Designing an antibody against a Moraxella helix-hairpin-helix protein

The target is a helix-hairpin-helix DNA-binding motif class 1 domain-containing protein from Moraxella lincolnii, or possibly one domain of it: MVVIIATINAMLTYTPLMLTSLLKSDCMQYDEQHRPMVNINRADEATLTTLEGIGSSKAQAIILYREMFGGFANVDELAKVKGIGQKTVDNNRDRLSVID

The starting binder is an antibody Fv, with each chain numbered sequentially: VH: EVQLVESGGGLIQPGGSLRLSCVVSGFTIRRYRISWIRQAPGKGLEWVSVINRAGKTYYADSVKGRFTISRDSSQNTLYLQMNSLRAEDTAVYYCARISGTLDAWGQGTLVTVSS VL: DIQMTQSPSPLSASVGDRVTITCQASQDIDNHVNWYQQKPGKAPKLLIHDASKLQAGVPSRFSGSGSGTDFTFTISSLQPEDIATYYCQQEDTLYLTFGGGTKVEIK

Folding the sequences together gives this model.
């Protein structure tokens, strides 16, 4: 346990330096291109609340909707959830998916 | 292009059974909710049944216990098994895809329940 | 169950008239109402979704409005090709419920 914690802490200390080195590369814009996709058919409440405009209440509504209807057929169907409009879908579109 | 084609309608006596089929193309049937909707001659539209993406089924009270919706994902086909048919089941039966709305419909198949 | 009460039925109007069809839900369904056109011998066609959003390719003379329990469908200037039966439909719940339909005829 202690060795694992020390190793994680050391990795967190060096991560900013590794990121600075990668930013010199044309292929690495980590912040935007490596933000996790959110699969709205599988994501838990905590993950769903990382979406802009989605709090705990709306995340629970998403989970209820997908349990009731067996999931979302496409990303735009998210706008059918009570309290979620097309603007919220569009603001999050680059992070939303319905498949792995 | 998205297409739904119903078949299996016909003339049947009261108390009989009939199985309707709906072959879909242009999409994978398992990815959408698919519904049966019927229309008695000269009457309005009546929802009959739906199967959701997880395979859970729901029925209108008028057909519950007599009709069974199912699908075969390998054949991209929806079914409606209709048992204990009554005269009031006489209608054109449509299958329709639900992608938030009923956005694609077949042309329907006629079921006539008559002596 | 949510009931959808649609009026008038039937409706006769002249070419060029403004046609208004109303639909009333038995409980608050937010904006979860769709409108369909059905021509004789054909399957229904979706015109308007979410009370007011026009489907792609649908002429701009068709419009919808409302929220809660009261919804309105309008044809701003009736054309001969608009002879059809129009249905409202709710999808606020698992059960899809249609209005009784409004048959629009030319006088």
């Amino acid at each position: 346990m202690v060795v694992i914690i020390a190793t994680i802490n050391a990795m967190l200390t060096y991560t900013p330096l590794m990121l600075t080195s990668l930013l010199k590369s044309d292929c690495m814009q980590y912040d935007e291109q490596h933000r996790p996709m959110v699969n709205i058919n599988r994501a838990d409440e905590a993950t769903l609340t990382t979406l802009e405009g989605i709090g705990s209440s709306k995340a629970q509504a998403i989970i209820l909707y997908r349990e009731m209807f067996g999931g979302f057929a496409n990303v735009d169907e998210l706008a059918k959830v009570k309290g979620i409009g097309q603007k919220t879908v569009d603001n999050n579109r680059d992070r939303l998916s319905v498949i792995d | 292009e998205v297409q739904l084609v119903e078949s299996g309608g016909g003339l049947i006596q009261p108390g009989g059974s009939l199985r309707l089929s709906c072959v879909v193309s242009g999409f994978t049937i398992r990815r959408y909710r698919i519904s049966w909707i019927r229309q008695a001659p000269g009457k309005g539209l009546e929802w009959v049944s739906v199967i959701n993406r997880a395979g859970k089924t729901y029925y209108a009270d008028s057909v519950k216990g007599r009709f069974t919706i199912s699908r075969d994902s390998s054949q991209n086909t929806l079914y409606l098994q209709m048992n204990s048919l009554r005269a009031e089941d006489t209608a054109v039966y449509y299958c329709a895809r639900i992608s938030g709305t009923l956005d694609a419909w077949g042309q329907g198949t006629l079921v006539t329940v008559s002596s | 169950d949510i009931q959808m009460t649609q009026s008038p039925s039937p409706l006769s109007a002249s070419v060029g008239d403004r046609v208004t069809i109303t639909c009333q839900a038995s409980q608050d369904i937010d904006n979860h109402v769709n409108w369909y056109q059905q021509k004789p011998g054909k399957a229904p066609k979706l015109l308007i979704h979410d009370a007011s959003k026009l489907q792609a390719g649908v002429p701009s003379r068709f419009s919808g409005s409302g929220s809660g329990t009261d919804f309105t469908f309008t044809i701003s200037s009736l054309q001969p090709e608009d002879i059809a039966t129009y249905y409202c439909q709710q999808e606020d719940t698992l059960y899809l419920t249609f209005g009784g339909g409004t048959k629009v005829e030319i006088k």

The site on the target runs from a helix bearing Met68 and Phe69, through a loop spanning Gly70 to Asn74, to a charged stretch with Asp76, Glu77, Lys80 and Lys82. The antibody starts with its heavy chain along the loop, light-chain Leu94 against Met68 and Phe69, and light-chain acids facing the lysines. Nothing here has been assayed, and every structure and effect on binding is a model's prediction.

What happens with heavy-chain Y32F and light-chain D50K? The pair ranks worse than the start and is dropped. In the starting design, heavy-chain Tyr32 rests on target Ala73 and light-chain Asp50 forms a salt bridge with target Lys80, but the variant cannot be placed reliably. Setting one lysine opposite another is a plausible cause, though the missing tyrosine hydroxyl could also matter.

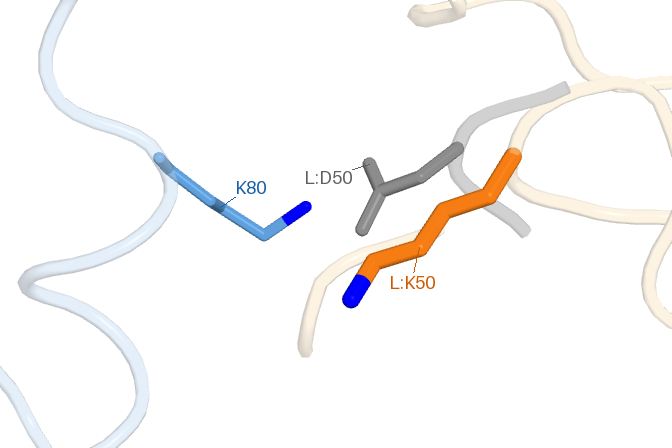
Light-chain D50K near target Lys80, with the old side chain gray, the new one orange and the target blue. Dashes in these pictures mark polar contacts in a single prediction; the description keeps to bonds found in a majority of the models.

How do heavy-chain T28I and A54R fare alongside light-chain L94P? They are predicted to be helpful, and the trio becomes the working design. Arg54 in CDR-H2 leans on target Gly70, which alanine only grazed, and Pro94 in CDR-L3 takes over leucine's contacts with Met68 and Phe69. Position 28 has no lasting contact either way. Heavy-chain Asn52 loses a hydrogen bond to the target's Met68 backbone, and this round cannot say which substitution brings the gain.

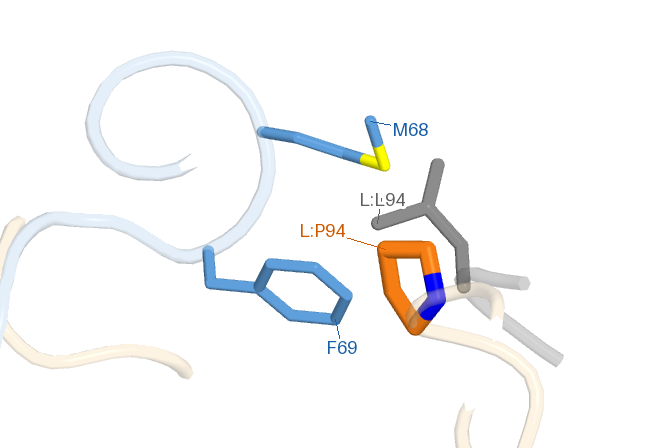
Light-chain L94P beside target Met68 and Phe69.

What does heavy-chain S99G do in CDR-H3? It is predicted to be harmless but no improvement, so serine stays. Glycine has no hydroxyl to maintain the hydrogen bond with target Asn74, which suggests that this bond contributes little here.

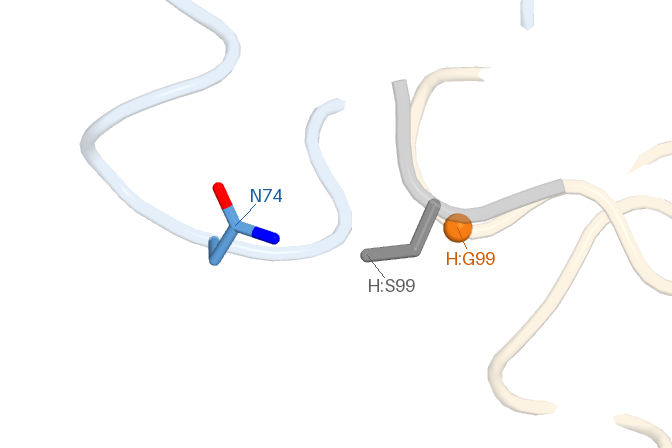
Heavy-chain S99G beside target Asn74.

What about heavy-chain N52Y and S99D with light-chain P94D? This variant ranks far worse and is discarded. No dependable complex emerges. It puts a bulky ring where heavy-chain Asn52 fitted against target Phe69 and Gly70, an acid where Ser99 bonded to Asn74, and another acid where light-chain Pro94 met the hydrophobic Met68 and Phe69. Any of these could be responsible.

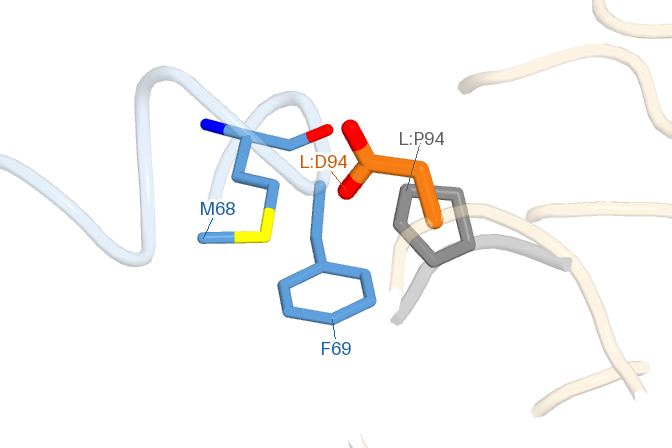
Light-chain P94D near target Met68 and Phe69, overlaid on the earlier design's pose.

Does heavy-chain R54T make a difference? The variant outperforms the working design in silico and replaces it. Both arginine and threonine lie against target Gly70, so the contacts do not explain the gain. Perhaps a short, branched side chain covers that spot with less flexibility to give up.

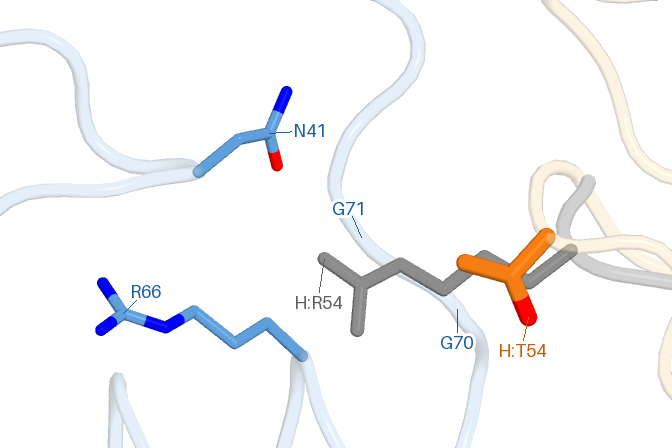
Heavy-chain R54T with target Asn41, Arg66, Gly70 and Gly71.

And heavy-chain T54S, at the same position? It is expected to hurt, so threonine stays. Serine hardly reaches target Gly70, much like the original alanine, and a restored hydrogen bond from heavy-chain Asn52 to the Met68 backbone does not compensate. Threonine's extra methyl group probably supplies useful contact with the loop.

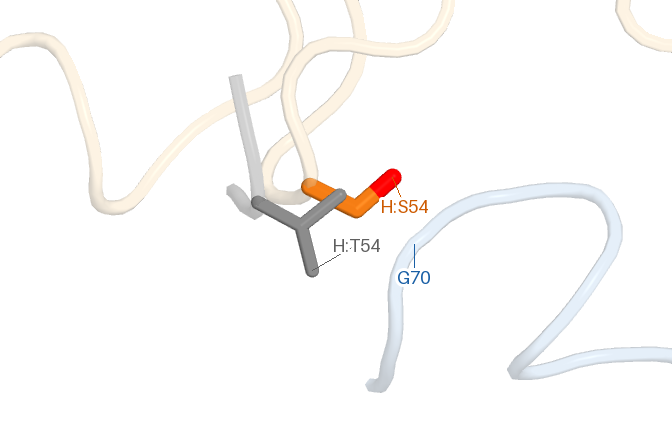
Heavy-chain T54S beside target Gly70.

How does heavy-chain N52A do when paired with light-chain E91Y? The pair is predicted to bind far more weakly and is set aside. The model finds no convincing placement for it. Alanine shortens a side chain that touched target Phe69 and Gly70, while tyrosine replaces an acid at the edge of Phe69 and Lys80 with a large ring. Their effects cannot be separated.

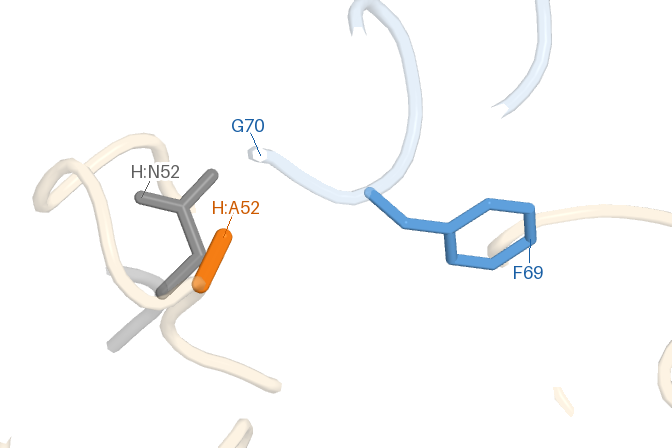
Heavy-chain N52A near target Phe69 and Gly70.

What comes of heavy-chain N52D alone? It ranks better and joins the working design. Aspartate has nearly the shape of asparagine but carries a negative charge. It stays against target Gly70 and loses contact with Phe69, while heavy-chain Gly100 loses a backbone hydrogen bond to Glu77. Nothing in these contacts accounts for the improvement.

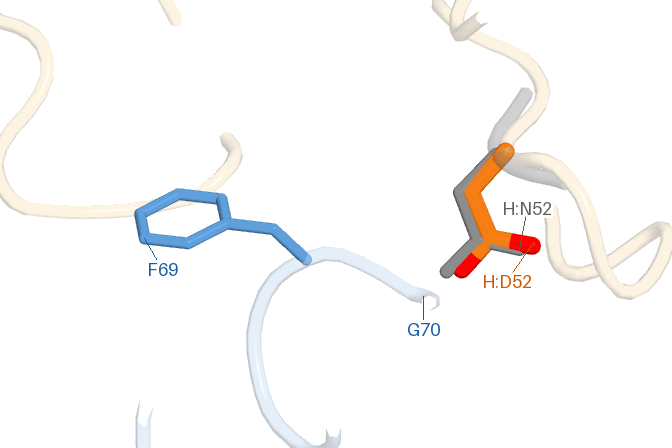
Heavy-chain N52D beside target Phe69 and Gly70.

What if heavy-chain D52N comes with heavy-chain I34V and light-chain L96M? The ranking is essentially unchanged, and none is kept. Asn52 regains target Phe69, heavy-chain Arg53 loses a hydrogen bond to the Gly70 backbone, and positions 34 and 96 make no steady contact with the target. Either aspartate's advantage is modest or the other substitutions offset its loss.

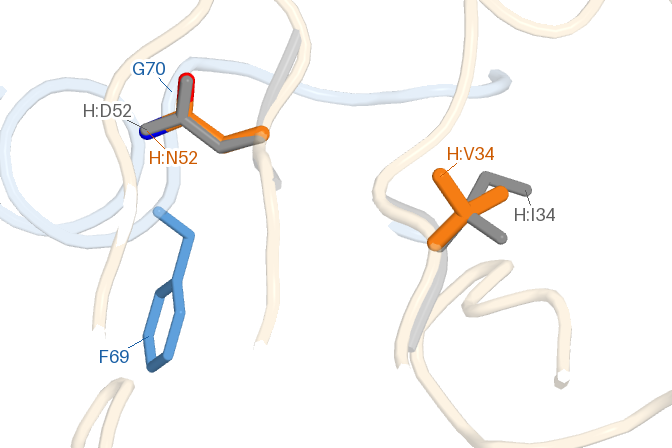
Heavy-chain D52N and I34V, shown with target Phe69 and Gly70.

Where do heavy-chain R33Q and G100Q lead, together with light-chain D30G? They underperform badly in silico and are dropped. Gln33 still touches target Phe69, and Gln100 adds contacts with Asp76 and Glu77. However, light-chain position 30 gives up its salt bridge to target Lys82, which light-chain Asp92 picks up. Heavy-chain Arg53 also trades its hold on Gly70 and Gly71 for a hydrogen bond to Asn41. That looser grip on the loop may outweigh the additions.

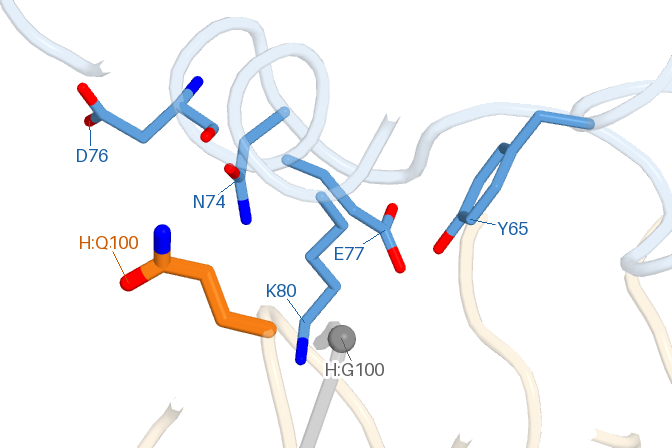
Heavy-chain G100Q with target Tyr65, Asn74, Asp76, Glu77 and Lys80.

What is the effect of heavy-chain R31L plus light-chain P94W? It is predicted to be very harmful, and neither is carried forward. Leu31 touches target Ile99 just as arginine did. Trp94, despite its size, only brushes Met68 and Phe69, and heavy-chain Ser99 loses its bond to Asn74. The large ring may not fit where proline sat, although the heavy-chain substitution could share the blame.

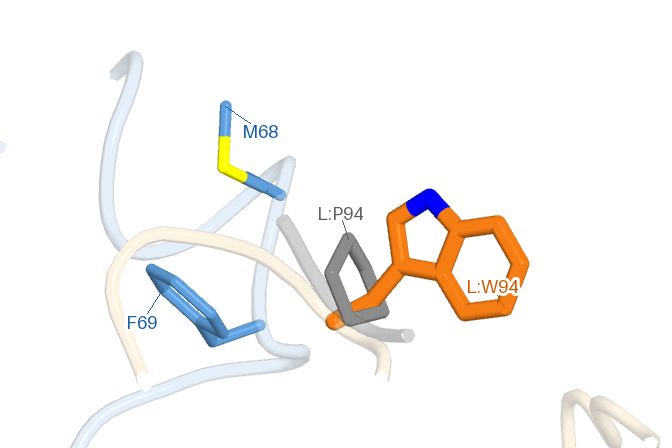
Light-chain P94W beside target Met68 and Phe69.

How do heavy-chain I34V and T101G work together? The variant is predicted to bind more tightly and becomes the working design. Neither new residue holds the target, and Thr101 had only skimmed Lys80. The gains appear nearby: heavy-chain Asp52 reaches Phe69, the heavy-chain Gly100 backbone bonds to Glu77, and light-chain His32 bonds to the Lys80 backbone. Smaller side chains may let the loops settle differently, though neither substitution is tested alone.

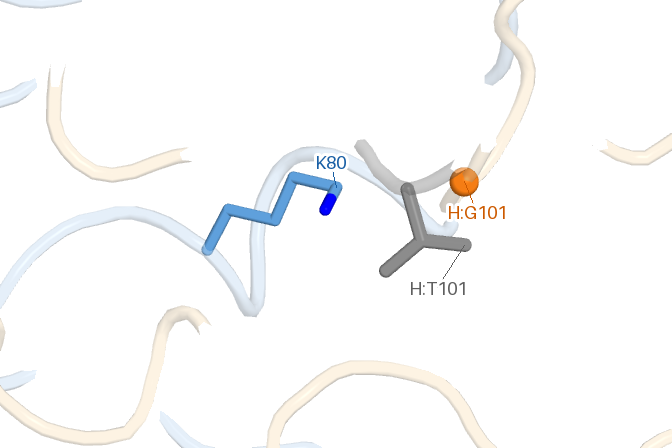
Heavy-chain T101G near target Lys80.

What follows from heavy-chain I98K with light-chain D50G? The combination ranks far worse and is rejected. Lys98 forms a salt bridge with target Glu77, which isoleucine scarcely touched, but it also brings positive charge close to Lys80. Gly50 meanwhile removes a salt bridge to that same lysine, and heavy-chain Arg53 loses its bond to the Phe72 backbone. Repulsion and the missing acid could both contribute.

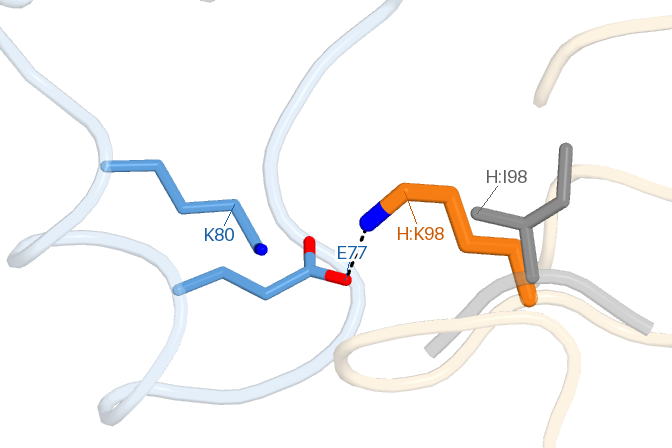
Heavy-chain I98K with target Glu77 and Lys80.

What about heavy-chain G100R with light-chain E91D? The pair is expected to help, and both enter the working design. Where glycine offered only backbone hydrogen bonds, Arg100 stretches across target Asp76, Glu77 and Lys80 and bonds to Gln86. Asp91 keeps the salt bridge to Lys80 with a shorter side chain, and heavy-chain Ser99 gains a bond to Glu77. Arginine's reach and charge seem suited to the neighboring acids, but the credit belongs to the pair.

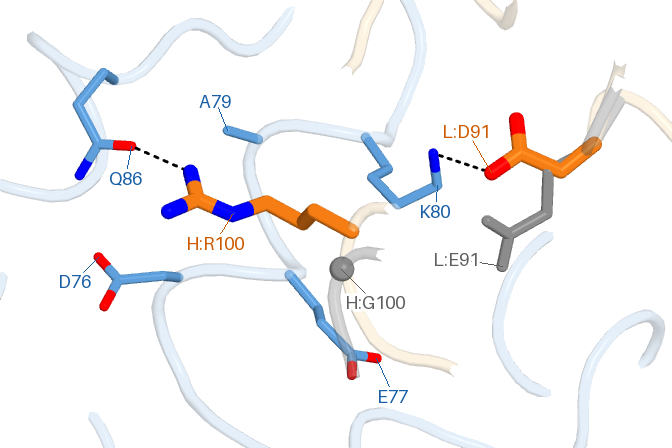
Heavy-chain G100R and light-chain E91D with target Asp76, Glu77, Ala79, Lys80 and Gln86.

What does light-chain P94L, a return to the starting residue, do? It underperforms by a wide margin in silico, so proline stays. Leucine still touches target Met68 and Phe69, and the only loss is heavy-chain Asp52's contact with Phe69, which hardly explains so large a drop. Proline's compact, rigid ring may hold CDR-L3 in a shape that suits this patch.

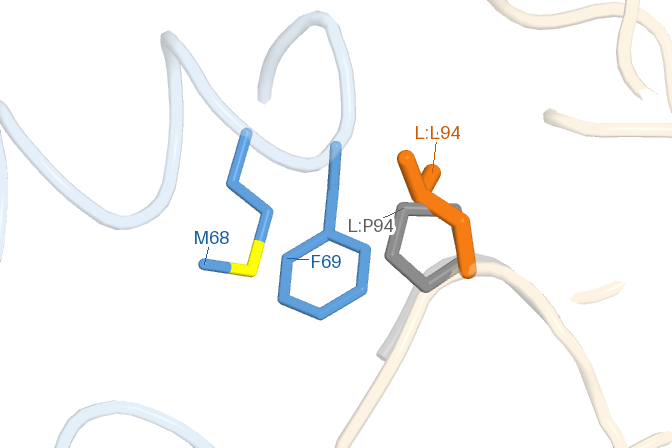
Light-chain P94L beside target Met68 and Phe69.

How do light-chain D91Q and P94E fare? They rank far worse and are left behind. The variant has no trustworthy position on the target. Glutamine lacks the charge that paired Asp91 with target Lys80, and glutamate puts a flexible acid where proline met Met68 and Phe69. Both changes look chemically unfavorable, but neither is isolated.

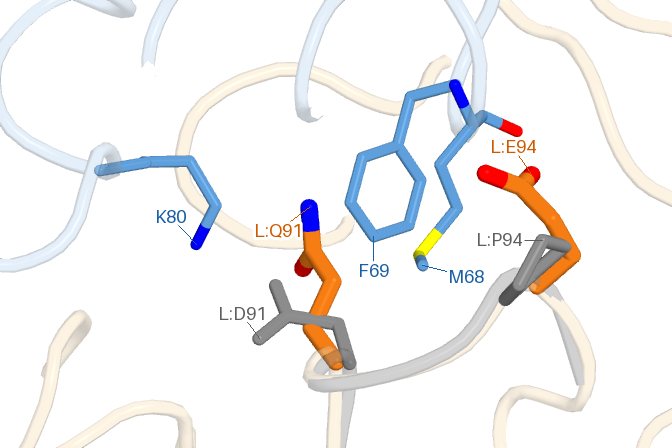
Light-chain P94E and D91Q near target Met68, Phe69 and Lys80, overlaid on the earlier design's pose.

What happens with light-chain D50N in CDR-L2? The variant is predicted to bind more weakly, so aspartate stays. Asparagine replaces the salt bridge with hydrogen bonds to target Lys80 and the Ala79 backbone, while Glu77 switches partners from heavy-chain Ser99 to Arg33. Because the two side chains are so alike in shape, the charge probably matters, consistent with the variants carrying lysine or glycine here.

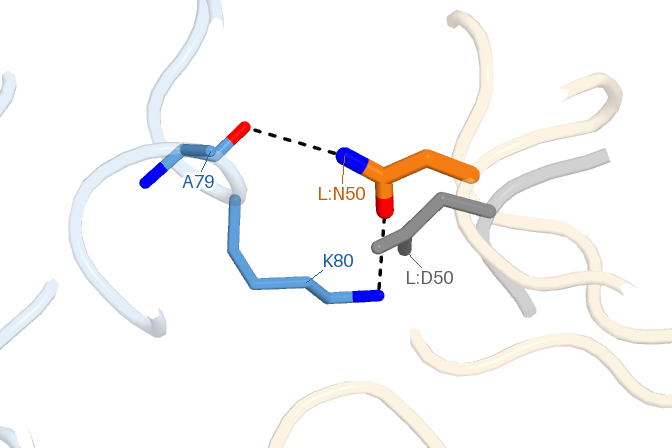
Light-chain D50N beside target Ala79 and Lys80.

The best design carries heavy-chain T28I, I34V, N52D, A54T, G100R and T101G with light-chain E91D and L94P. It ranks far better than the start, and its interface is predicted with confidence.

Its sequence is: VH: EVQLVESGGGLIQPGGSLRLSCVVSGFIIRRYRVSWIRQAPGKGLEWVSVIDRTGKTYYADSVKGRFTISRDSSQNTLYLQMNSLRAEDTAVYYCARISRGLDAWGQGTLVTVSS VL: DIQMTQSPSPLSASVGDRVTITCQASQDIDNHVNWYQQKPGKAPKLLIHDASKLQAGVPSRFSGSGSGTDFTFTISSLQPEDIATYYCQQDDTPYLTFGGGTKVEIK

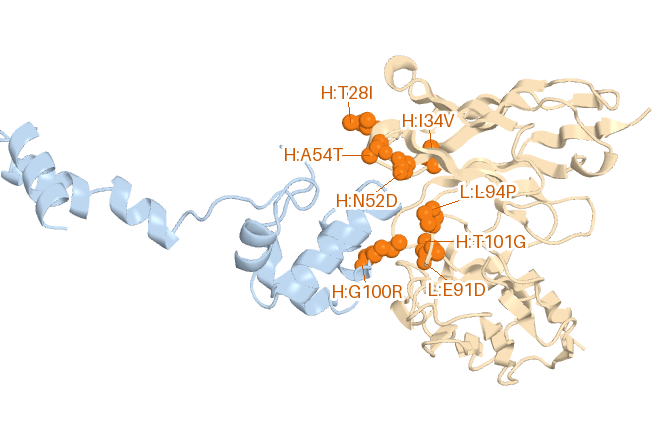
The final complex, with the target pale blue, the binder pale orange and side chains that differ from the start as orange spheres.

The predictions favor a binder that covers the hydrophobic patch, follows the loop and complements the charges. Against target Met68 and Phe69, they prefer proline at light-chain 94, flanked by heavy-chain Arg33 and Tyr58. Along the loop, they favor aspartate at heavy-chain 52 and threonine at 54, with Arg53 bonding to the target backbone and Tyr32 resting on Ala73. Target Lys80 is best met by acids at light-chain 50 and 91, while heavy-chain Arg100, next to Gly101, spans Asp76 and Glu77 to reach Gln86.

The clearest things to avoid, each tested alone, are leucine at light-chain 94, serine at heavy-chain 54 and a neutral amide at light-chain 50. Combined substitutions also warn against acids or tryptophan at light-chain 94, tyrosine or alanine at heavy-chain 52, and a lysine placed close to the target's Lys80.